Interviewer: The target is a DUF305 domain-containing protein from Streptomyces asiaticus: MAKEVYRHDRIHACPASAAAPPSRADVSFAQTMIPHHEQALEMAGLADERASNARIKSLAGQIEKAQDPEIATLKSWLKGWGKPEKASSDEMPGMHHGASGKDAMGGMMSEEDMRKLKAAKGPAFDRAFASMMIDHHKGAISMAKDEKKNGRNAKAKKLADDVVKSQSTEVATLRTLLDQL

The starting minibinder is: DYDYDYRKLKKIAKKLGVSEDAAARFFKYFLRAVDDDDDDFDFDFDADDDDDDDDDDEIIARFAQNLAIILPADQ

Predicted complex (target, then binder):
Amino acid sequence: MAKEVYRHDRIHACPASAAAPPSRADVSFAQTMIPHHEQALEMAGLADERASNARIKSLAGQIEKAQDPEIATLKSWLKGWGKPEKASSDEMPGMHHGASGKDAMGGMMSEEDMRKLKAAKGPAFDRAFASMMIDHHKGAISMAKDEKKNGRNAKAKKLADDVVKSQSTEVATLRTLLDQL
Amino acid sequence: DYDYDYRKLKKIAKKLGVSEDAAARFFKYFLRAVDDDDDDFDFDFDADDDDDDDDDDEIIARFAQNLAIILPADQ
Repeated sequence: MAKEVYRHDRIHACPASAAAPPSRADVSFAQTMIPHHEQALEMAGLADERASNARIKSLAGQIEKAQDPEIATLKSWLKGWGKPEKASSDEMPGMHHGASGKDAMGGMMSEEDMRKLKAAKGPAFDRAFASMMIDHHKGAISMAKDEKKNGRNAKAKKLADDVVKSQSTEVATLRTLLDQL
Repeated sequence: DYDYDYRKLKKIAKKLGVSEDAAARFFKYFLRAVDDDDDDFDFDFDADDDDDDDDDDEIIARFAQNLAIILPADQ
């Protein structure tokens, strides 16, 4: 089904680059990054009671502070674009899911992974949190790089650039802590 | 080449009491995380100019924030 709606005046009347409609990549970035960030918040929220290492607790707090506002921003963009927070099963070409990945968001923890993390405490929690969060962040970095490359919306591309910088710095922090644990 | 930004990182690490070896490993881990697929890495640490002084300041601030987290717990 074609989504192209030709309107003579509207095609011409959009002068600012930020006013261009979002590309498929911009929408997909927002839709996938929201649940990805929500899982990071869940993981970080576990650290208060379970972590024994003070630096792990501090980094978990930093992650919560950074990612919570980003979720709100992504949701506001989808609302402003007139797009749902989740892709519907028939909204995208090739979404007969027998053929496409259902876990397209790299680095997400499985339910089993989350159960193991919730059951861990002390030094075992510290190590599991750090190694899992590294993988989780790498998934976000990959999605953000894709948005930088393929996105059209200037604010989304700027947020994606911020994600690459901030989460790569946090991966370096996590790896440094993991070496010490 | 990222020598300029690493030099700034070293100054910040020294001010915070992070050893030079720890700072070097941190920077190496950062570059590996950024450069997961190094085809389209356009992260420019060199201030050669393209008018992105703000980018340099931002990443340096992020380094300082995160180096402060990895400081030894021993007080």

Designer: All structures and outcomes here come from a prediction model, not measurement, and real binding may differ.

Interviewer: What happens when the binder takes p.Tyr29Phe, p.Asp35Asn, p.Asp42Tyr and p.Phe63Ser?

Designer: The modelled interface deteriorates sharply, and no reliable pose emerges. Binder Tyr29 lies against target Ala172, Arg175 and Thr176 and hydrogen-bonds to Asp179, which phenylalanine's side chain cannot do. Losing helical Phe63 may matter too. The starting design remains the parent.

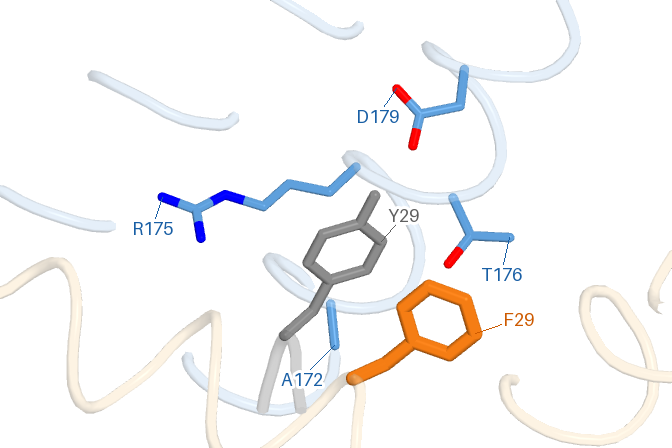
p.Tyr29Phe beside target Ala172, Arg175, Thr176 and Asp179, with the old side chain gray, the new orange and the target's residues blue. These views use one predicted model apiece and draw its polar contacts as dashes; the text counts only contacts that most of the models share.

Interviewer: And p.Tyr29His, p.Asp40Ser and p.Asp74Gln?

Designer: They are predicted to diminish binding. Binder His29 keeps the hydrogen bond to target Asp179 but fits less closely against it, so ring size may count. The loop mutations lose only a faint contact with target Arg55.

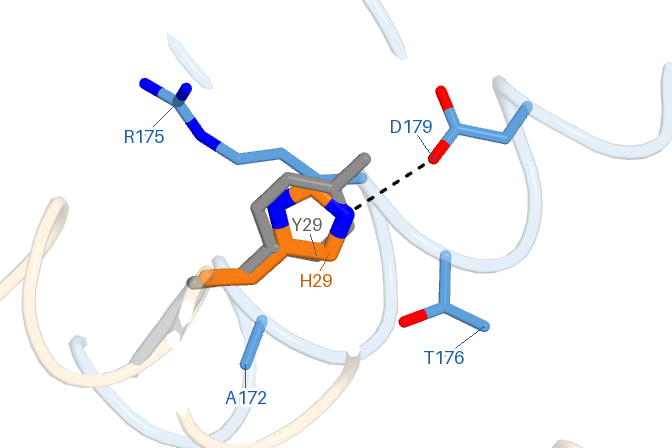
p.Tyr29His beside target Ala172, Arg175, Thr176 and Asp179.

Interviewer: How about p.Phe26His, p.Val34Leu, p.Asp55Asn and p.Arg62Ile?

Designer: That candidate is computed to be highly unfavorable, with no dependable placement. In the parent, Phe26 covers target Thr169, Ala172 and Thr173, while Asp55 forms a salt bridge with target Lys165. A smaller, polar ring and a lost charge could both hurt.

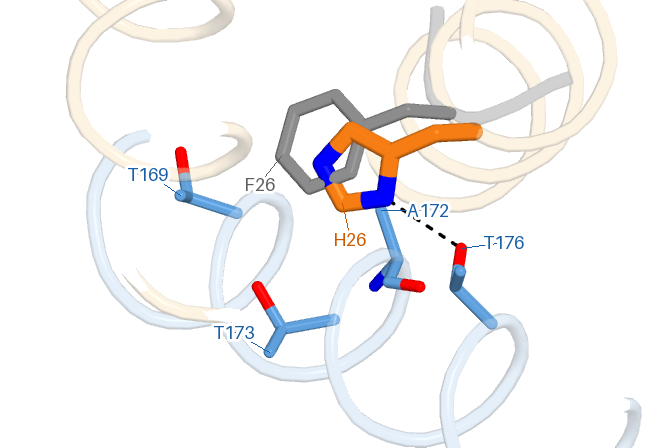
p.Phe26His near target Thr169, Ala172 and Thr173.

Interviewer: What comes of p.Val34Met, p.Asp36Ala, p.Asp40Leu and p.Asn66Arg?

Designer: The modelled interface deteriorates badly, leaving the pose uncertain. Binder Asn66 hydrogen-bonds to target Gln62 and Thr173, and a long, charged arginine may not fit there, though its effect isn't isolated.

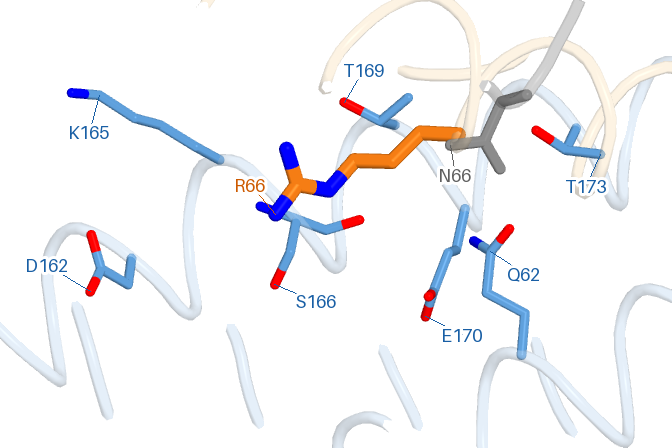
p.Asn66Arg overlaid on the parent's pose, near target Gln62, Thr169 and Thr173.

Interviewer: Take p.Asp42Gln, p.Glu58Asn, p.Asn66His and p.Ile70Gln.

Designer: These are predicted to diminish binding greatly, and the binder cannot be placed confidently. Besides replacing Asn66, they put a polar group where Ile70 meets target Thr173, Thr176 and Leu177. That may outweigh removing binder Glu58's negative charge from beside target Asp162.

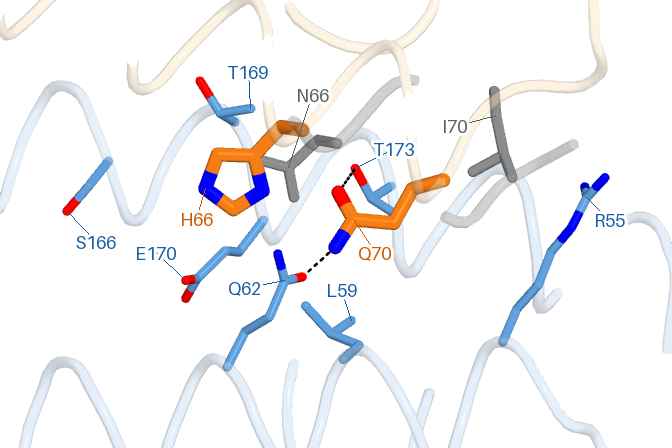
p.Asn66His and p.Ile70Gln near target Gln62, Thr169 and Thr173.

Interviewer: What about p.Val34Tyr, p.Ile59Leu and p.Asn66Gln?

Designer: The modelled interface improves, and this becomes the parent. Binder Tyr34 keeps the backbone hydrogen bond to target Lys145 and adds packing against Val164, Lys165 and Ser168. Binder Gln66 preserves the bonds to target Gln62 and Thr173 while reaching Glu170, and Leu59 rests on target Lys165 as isoleucine does. Binder Arg25 also gains a salt bridge to target Asp179. The added aromatic surface plausibly helps, but credit stays shared.

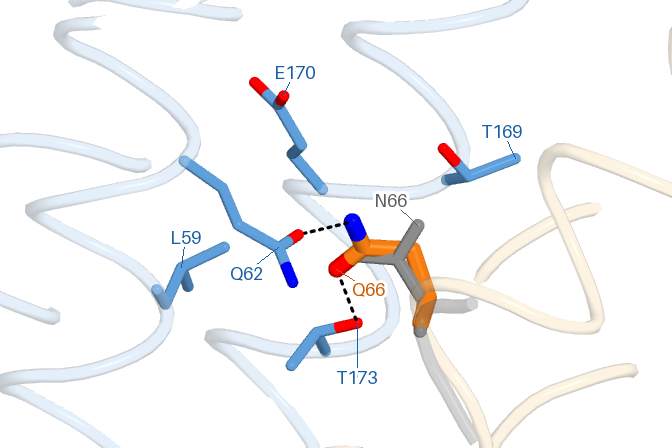
p.Asn66Gln among target Gln62, Thr169, Glu170 and Thr173.

Interviewer: From there, p.Phe30Ile, p.Phe43Tyr, p.Asp55Gly and p.Phe63Asp?

Designer: The set is computed to be very unfavorable and yields no trustworthy pose. It removes the binder's Phe30 and Phe63 rings from target Thr169, plus the salt bridge to target Lys165. Glycine may also loosen the binder's third helix.

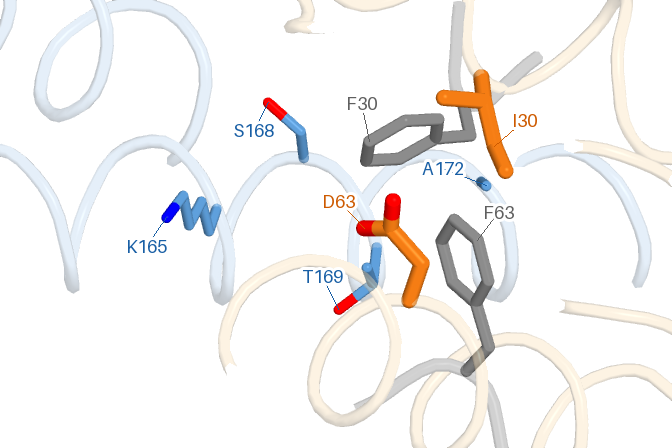
p.Phe30Ile and p.Phe63Asp overlaid on the parent's pose, near target Ser168 and Thr169.

Interviewer: How do p.Arg25Ser, p.Tyr29Asn and p.Ala73Pro fare?

Designer: They are predicted to diminish binding. Binder Ser25 loses the salt bridge to target Asp179, and the shorter Asn29 bonds to target Thr176 instead, so neither holds that aspartate. Binder Arg32 also ends up near the like-charged target Arg175.

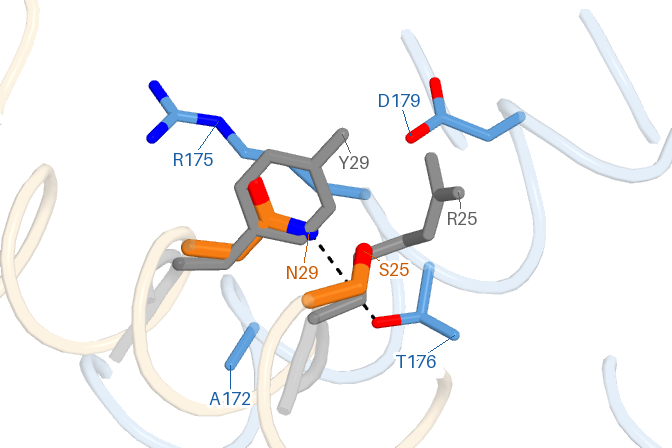
p.Tyr29Asn and p.Arg25Ser near target Arg175, Thr176 and Asp179.

Interviewer: And p.Tyr34Leu, p.Asp36Phe, p.Phe63His and p.Leu71Ile?

Designer: The modelled interface deteriorates markedly. Binder Leu34 retains target Lys145 and Ser168 but loses Val164 and Lys165, and the salt bridges from binder Arg25 and Asp55 disappear. A new hydrogen bond from binder His63 to target Thr169 apparently cannot compensate.

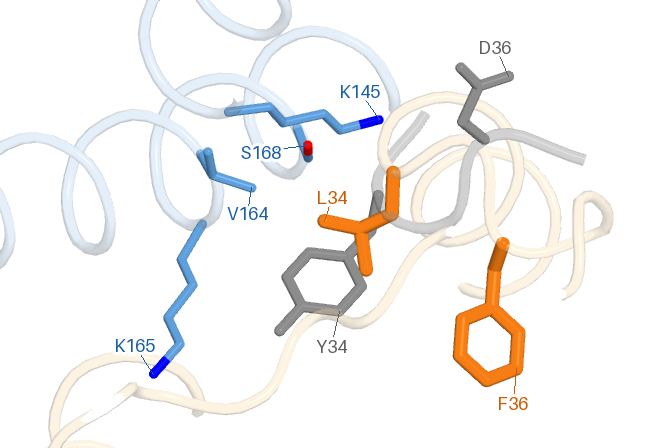
p.Tyr34Leu and p.Asp36Phe near target Lys145, Val164, Lys165 and Ser168.

Interviewer: What do p.Asp42Gln, p.Arg62Gln, p.Phe63Ser and p.Gln66His do?

Designer: They are computed to be strongly unfavorable. Binder His66 still bonds to target Thr173, but no longer to target Gln62. The binder's own Gln62 loses target Lys165, and Ser63 only grazes target Thr169, which binder Phe26 also leaves. Thinner coverage of this helix is a likely cost.

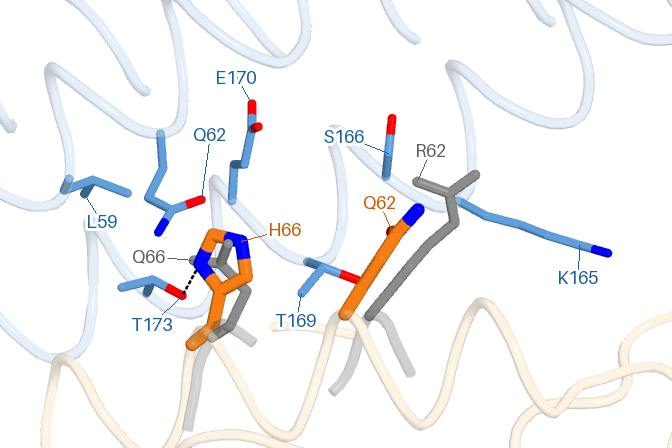
p.Gln66His and p.Arg62Gln near target Gln62, Lys165, Thr169 and Thr173.

Interviewer: Consider p.Tyr29Lys, p.Asp36Leu, p.Asp42Ser and p.Gln65Val.

Designer: The modelled interface deteriorates severely, with no credible pose. Lysine could pair with target Asp179, but it lacks Tyr29's ring and brings positive charge near target Arg175. Valine cannot make binder Gln65's hydrogen bond to target Gln62. Either might contribute.

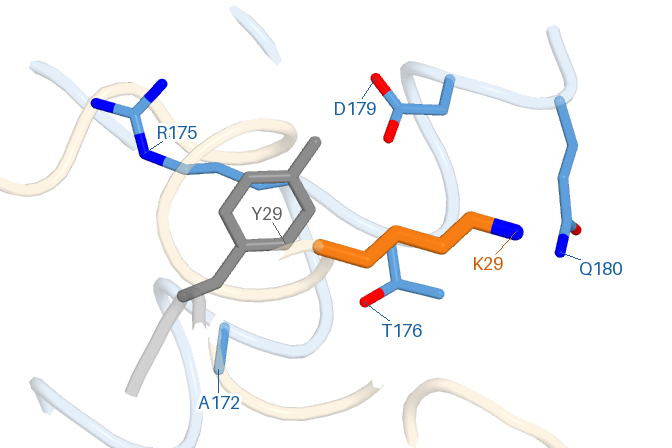
p.Tyr29Lys overlaid on the parent's pose, near target Arg175, Thr176 and Asp179.

Interviewer: What about p.Asp3Leu, p.Arg25Ser, p.Phe26Trp and p.Arg62Phe?

Designer: This combination is predicted to boost binding and becomes the parent. Binder Trp26 covers target Thr169 and Ala172 and adds a hydrogen bond to Thr173, as its ring NH allows. Binder Phe62 keeps target Lys165 and Ser166, extends to Thr169, and removes a positive charge beside that lysine. Binder Leu3 makes no lasting contact. Ser25 again gives up the salt bridge, which therefore seems dispensable here.

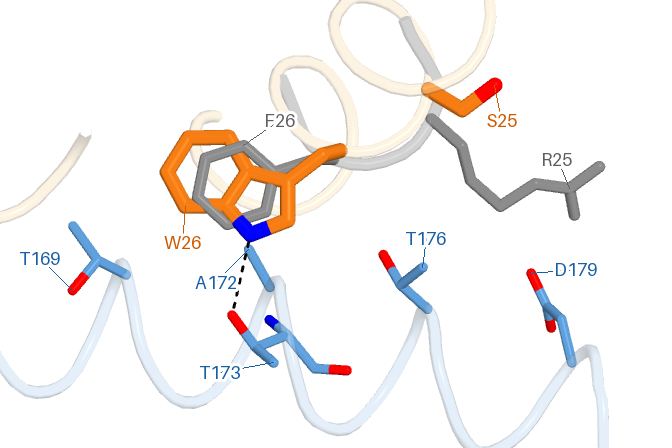
p.Phe26Trp and p.Arg25Ser near target Thr169, Ala172, Thr173 and Asp179.

Interviewer: How about p.Ala33Glu, p.Asp36Asn, p.Phe62Ile and p.Ile70Leu?

Designer: The candidate is computed to be unfavorable. Binder Glu33 gains a salt bridge to target Arg175, and Leu70 settles against target Thr176 and Leu177, yet Ile62 loses target Lys165 and Ser166. That loss, or confining a charge beside target Val171, may dominate, but the contacts don't settle it.

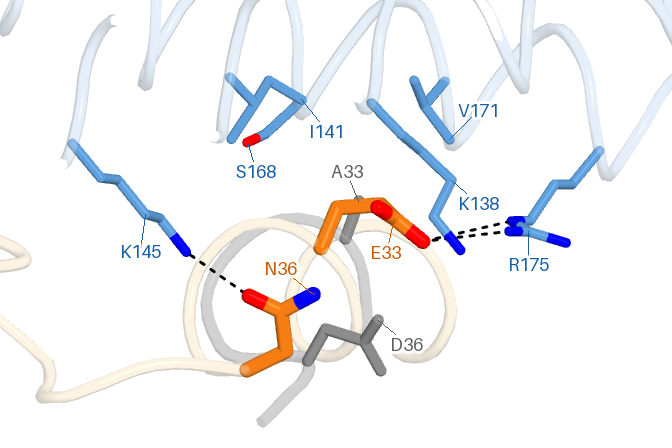
p.Ala33Glu and p.Asp36Asn near target Lys138, Lys145, Val171 and Arg175.

Interviewer: And p.Tyr29Asn, p.Glu58Pro and p.Phe62Pro?

Designer: They are predicted to diminish binding drastically. Binder Asn29 misses target Asp179, Pro58 loses a salt bridge to target Lys158, and Pro62 keeps only a trace of contact. The prolines probably distort the binder's third helix, where Gln65 also lets go of target Gln62.

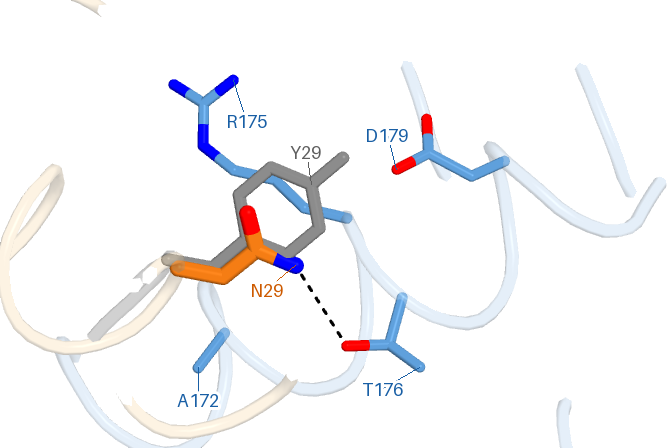
p.Tyr29Asn near target Ala172, Arg175, Thr176 and Asp179.

Interviewer: What follows from p.Ser25Arg, p.Trp26Phe, p.Tyr29Asn and p.Phe62Met?

Designer: The modelled interface deteriorates. Binder Phe26 lacks the hydrogen bond to target Thr173, and both it and Met62 lose target Thr169. Binder Asn29 again falls short of target Asp179, and the restored Arg25 forms no salt bridge.

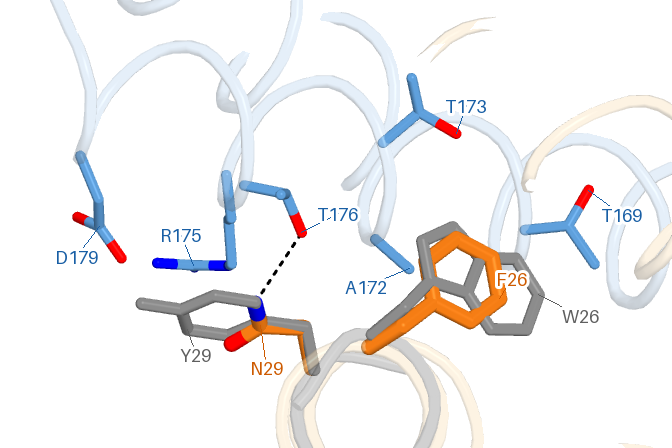
p.Tyr29Asn and p.Trp26Phe near target Thr169, Thr173, Thr176 and Asp179.

Interviewer: Which design comes out best?

Designer: The one carrying p.Asp3Leu, p.Arg25Ser, p.Phe26Trp, p.Val34Tyr, p.Ile59Leu, p.Arg62Phe and p.Asn66Gln, whose interface is confidently predicted: DYLYDYRKLKKIAKKLGVSEDAAASWFKYFLRAYDDDDDDFDFDFDADDDDDDDDDDELIAFFAQQLAIILPADQ

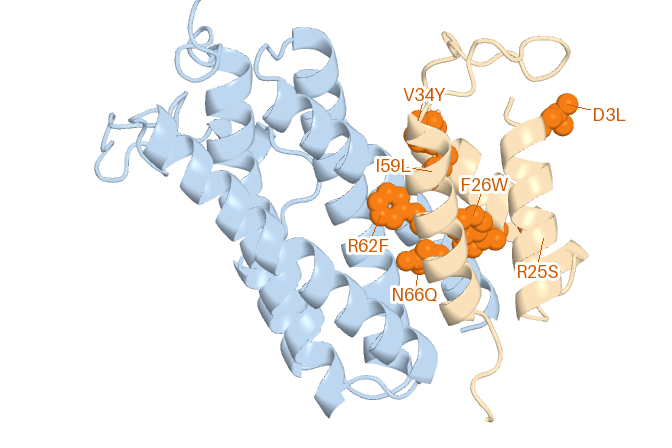
The final complex, with the target pale blue, the binder pale orange and side chains that differ from the start as orange spheres.

Interviewer: What does this target want from a binder?

Designer: The predictions favor aromatic side chains from two binder helices, laid along the target helix from Val164 to Asp179. Binder Trp26, Phe30, Phe62 and Phe63 surround target Thr169, Tyr34 covers target Val164 and Lys165, and Tyr29 combines a broad ring with a hydrogen bond to target Asp179. They also favor the amides of binder Gln65 and Gln66 for bonding to target Gln62, a small Ala33 by target Val171, and aliphatic Leu59 and Ile69 against target Lys165 and Leu59, respectively.

They disfavor replacing binder Tyr29 or Phe63, putting arginine or histidine at 66, placing proline in the third helix, and trading packing for a salt bridge. Since every candidate combines mutations, these preferences remain inferences.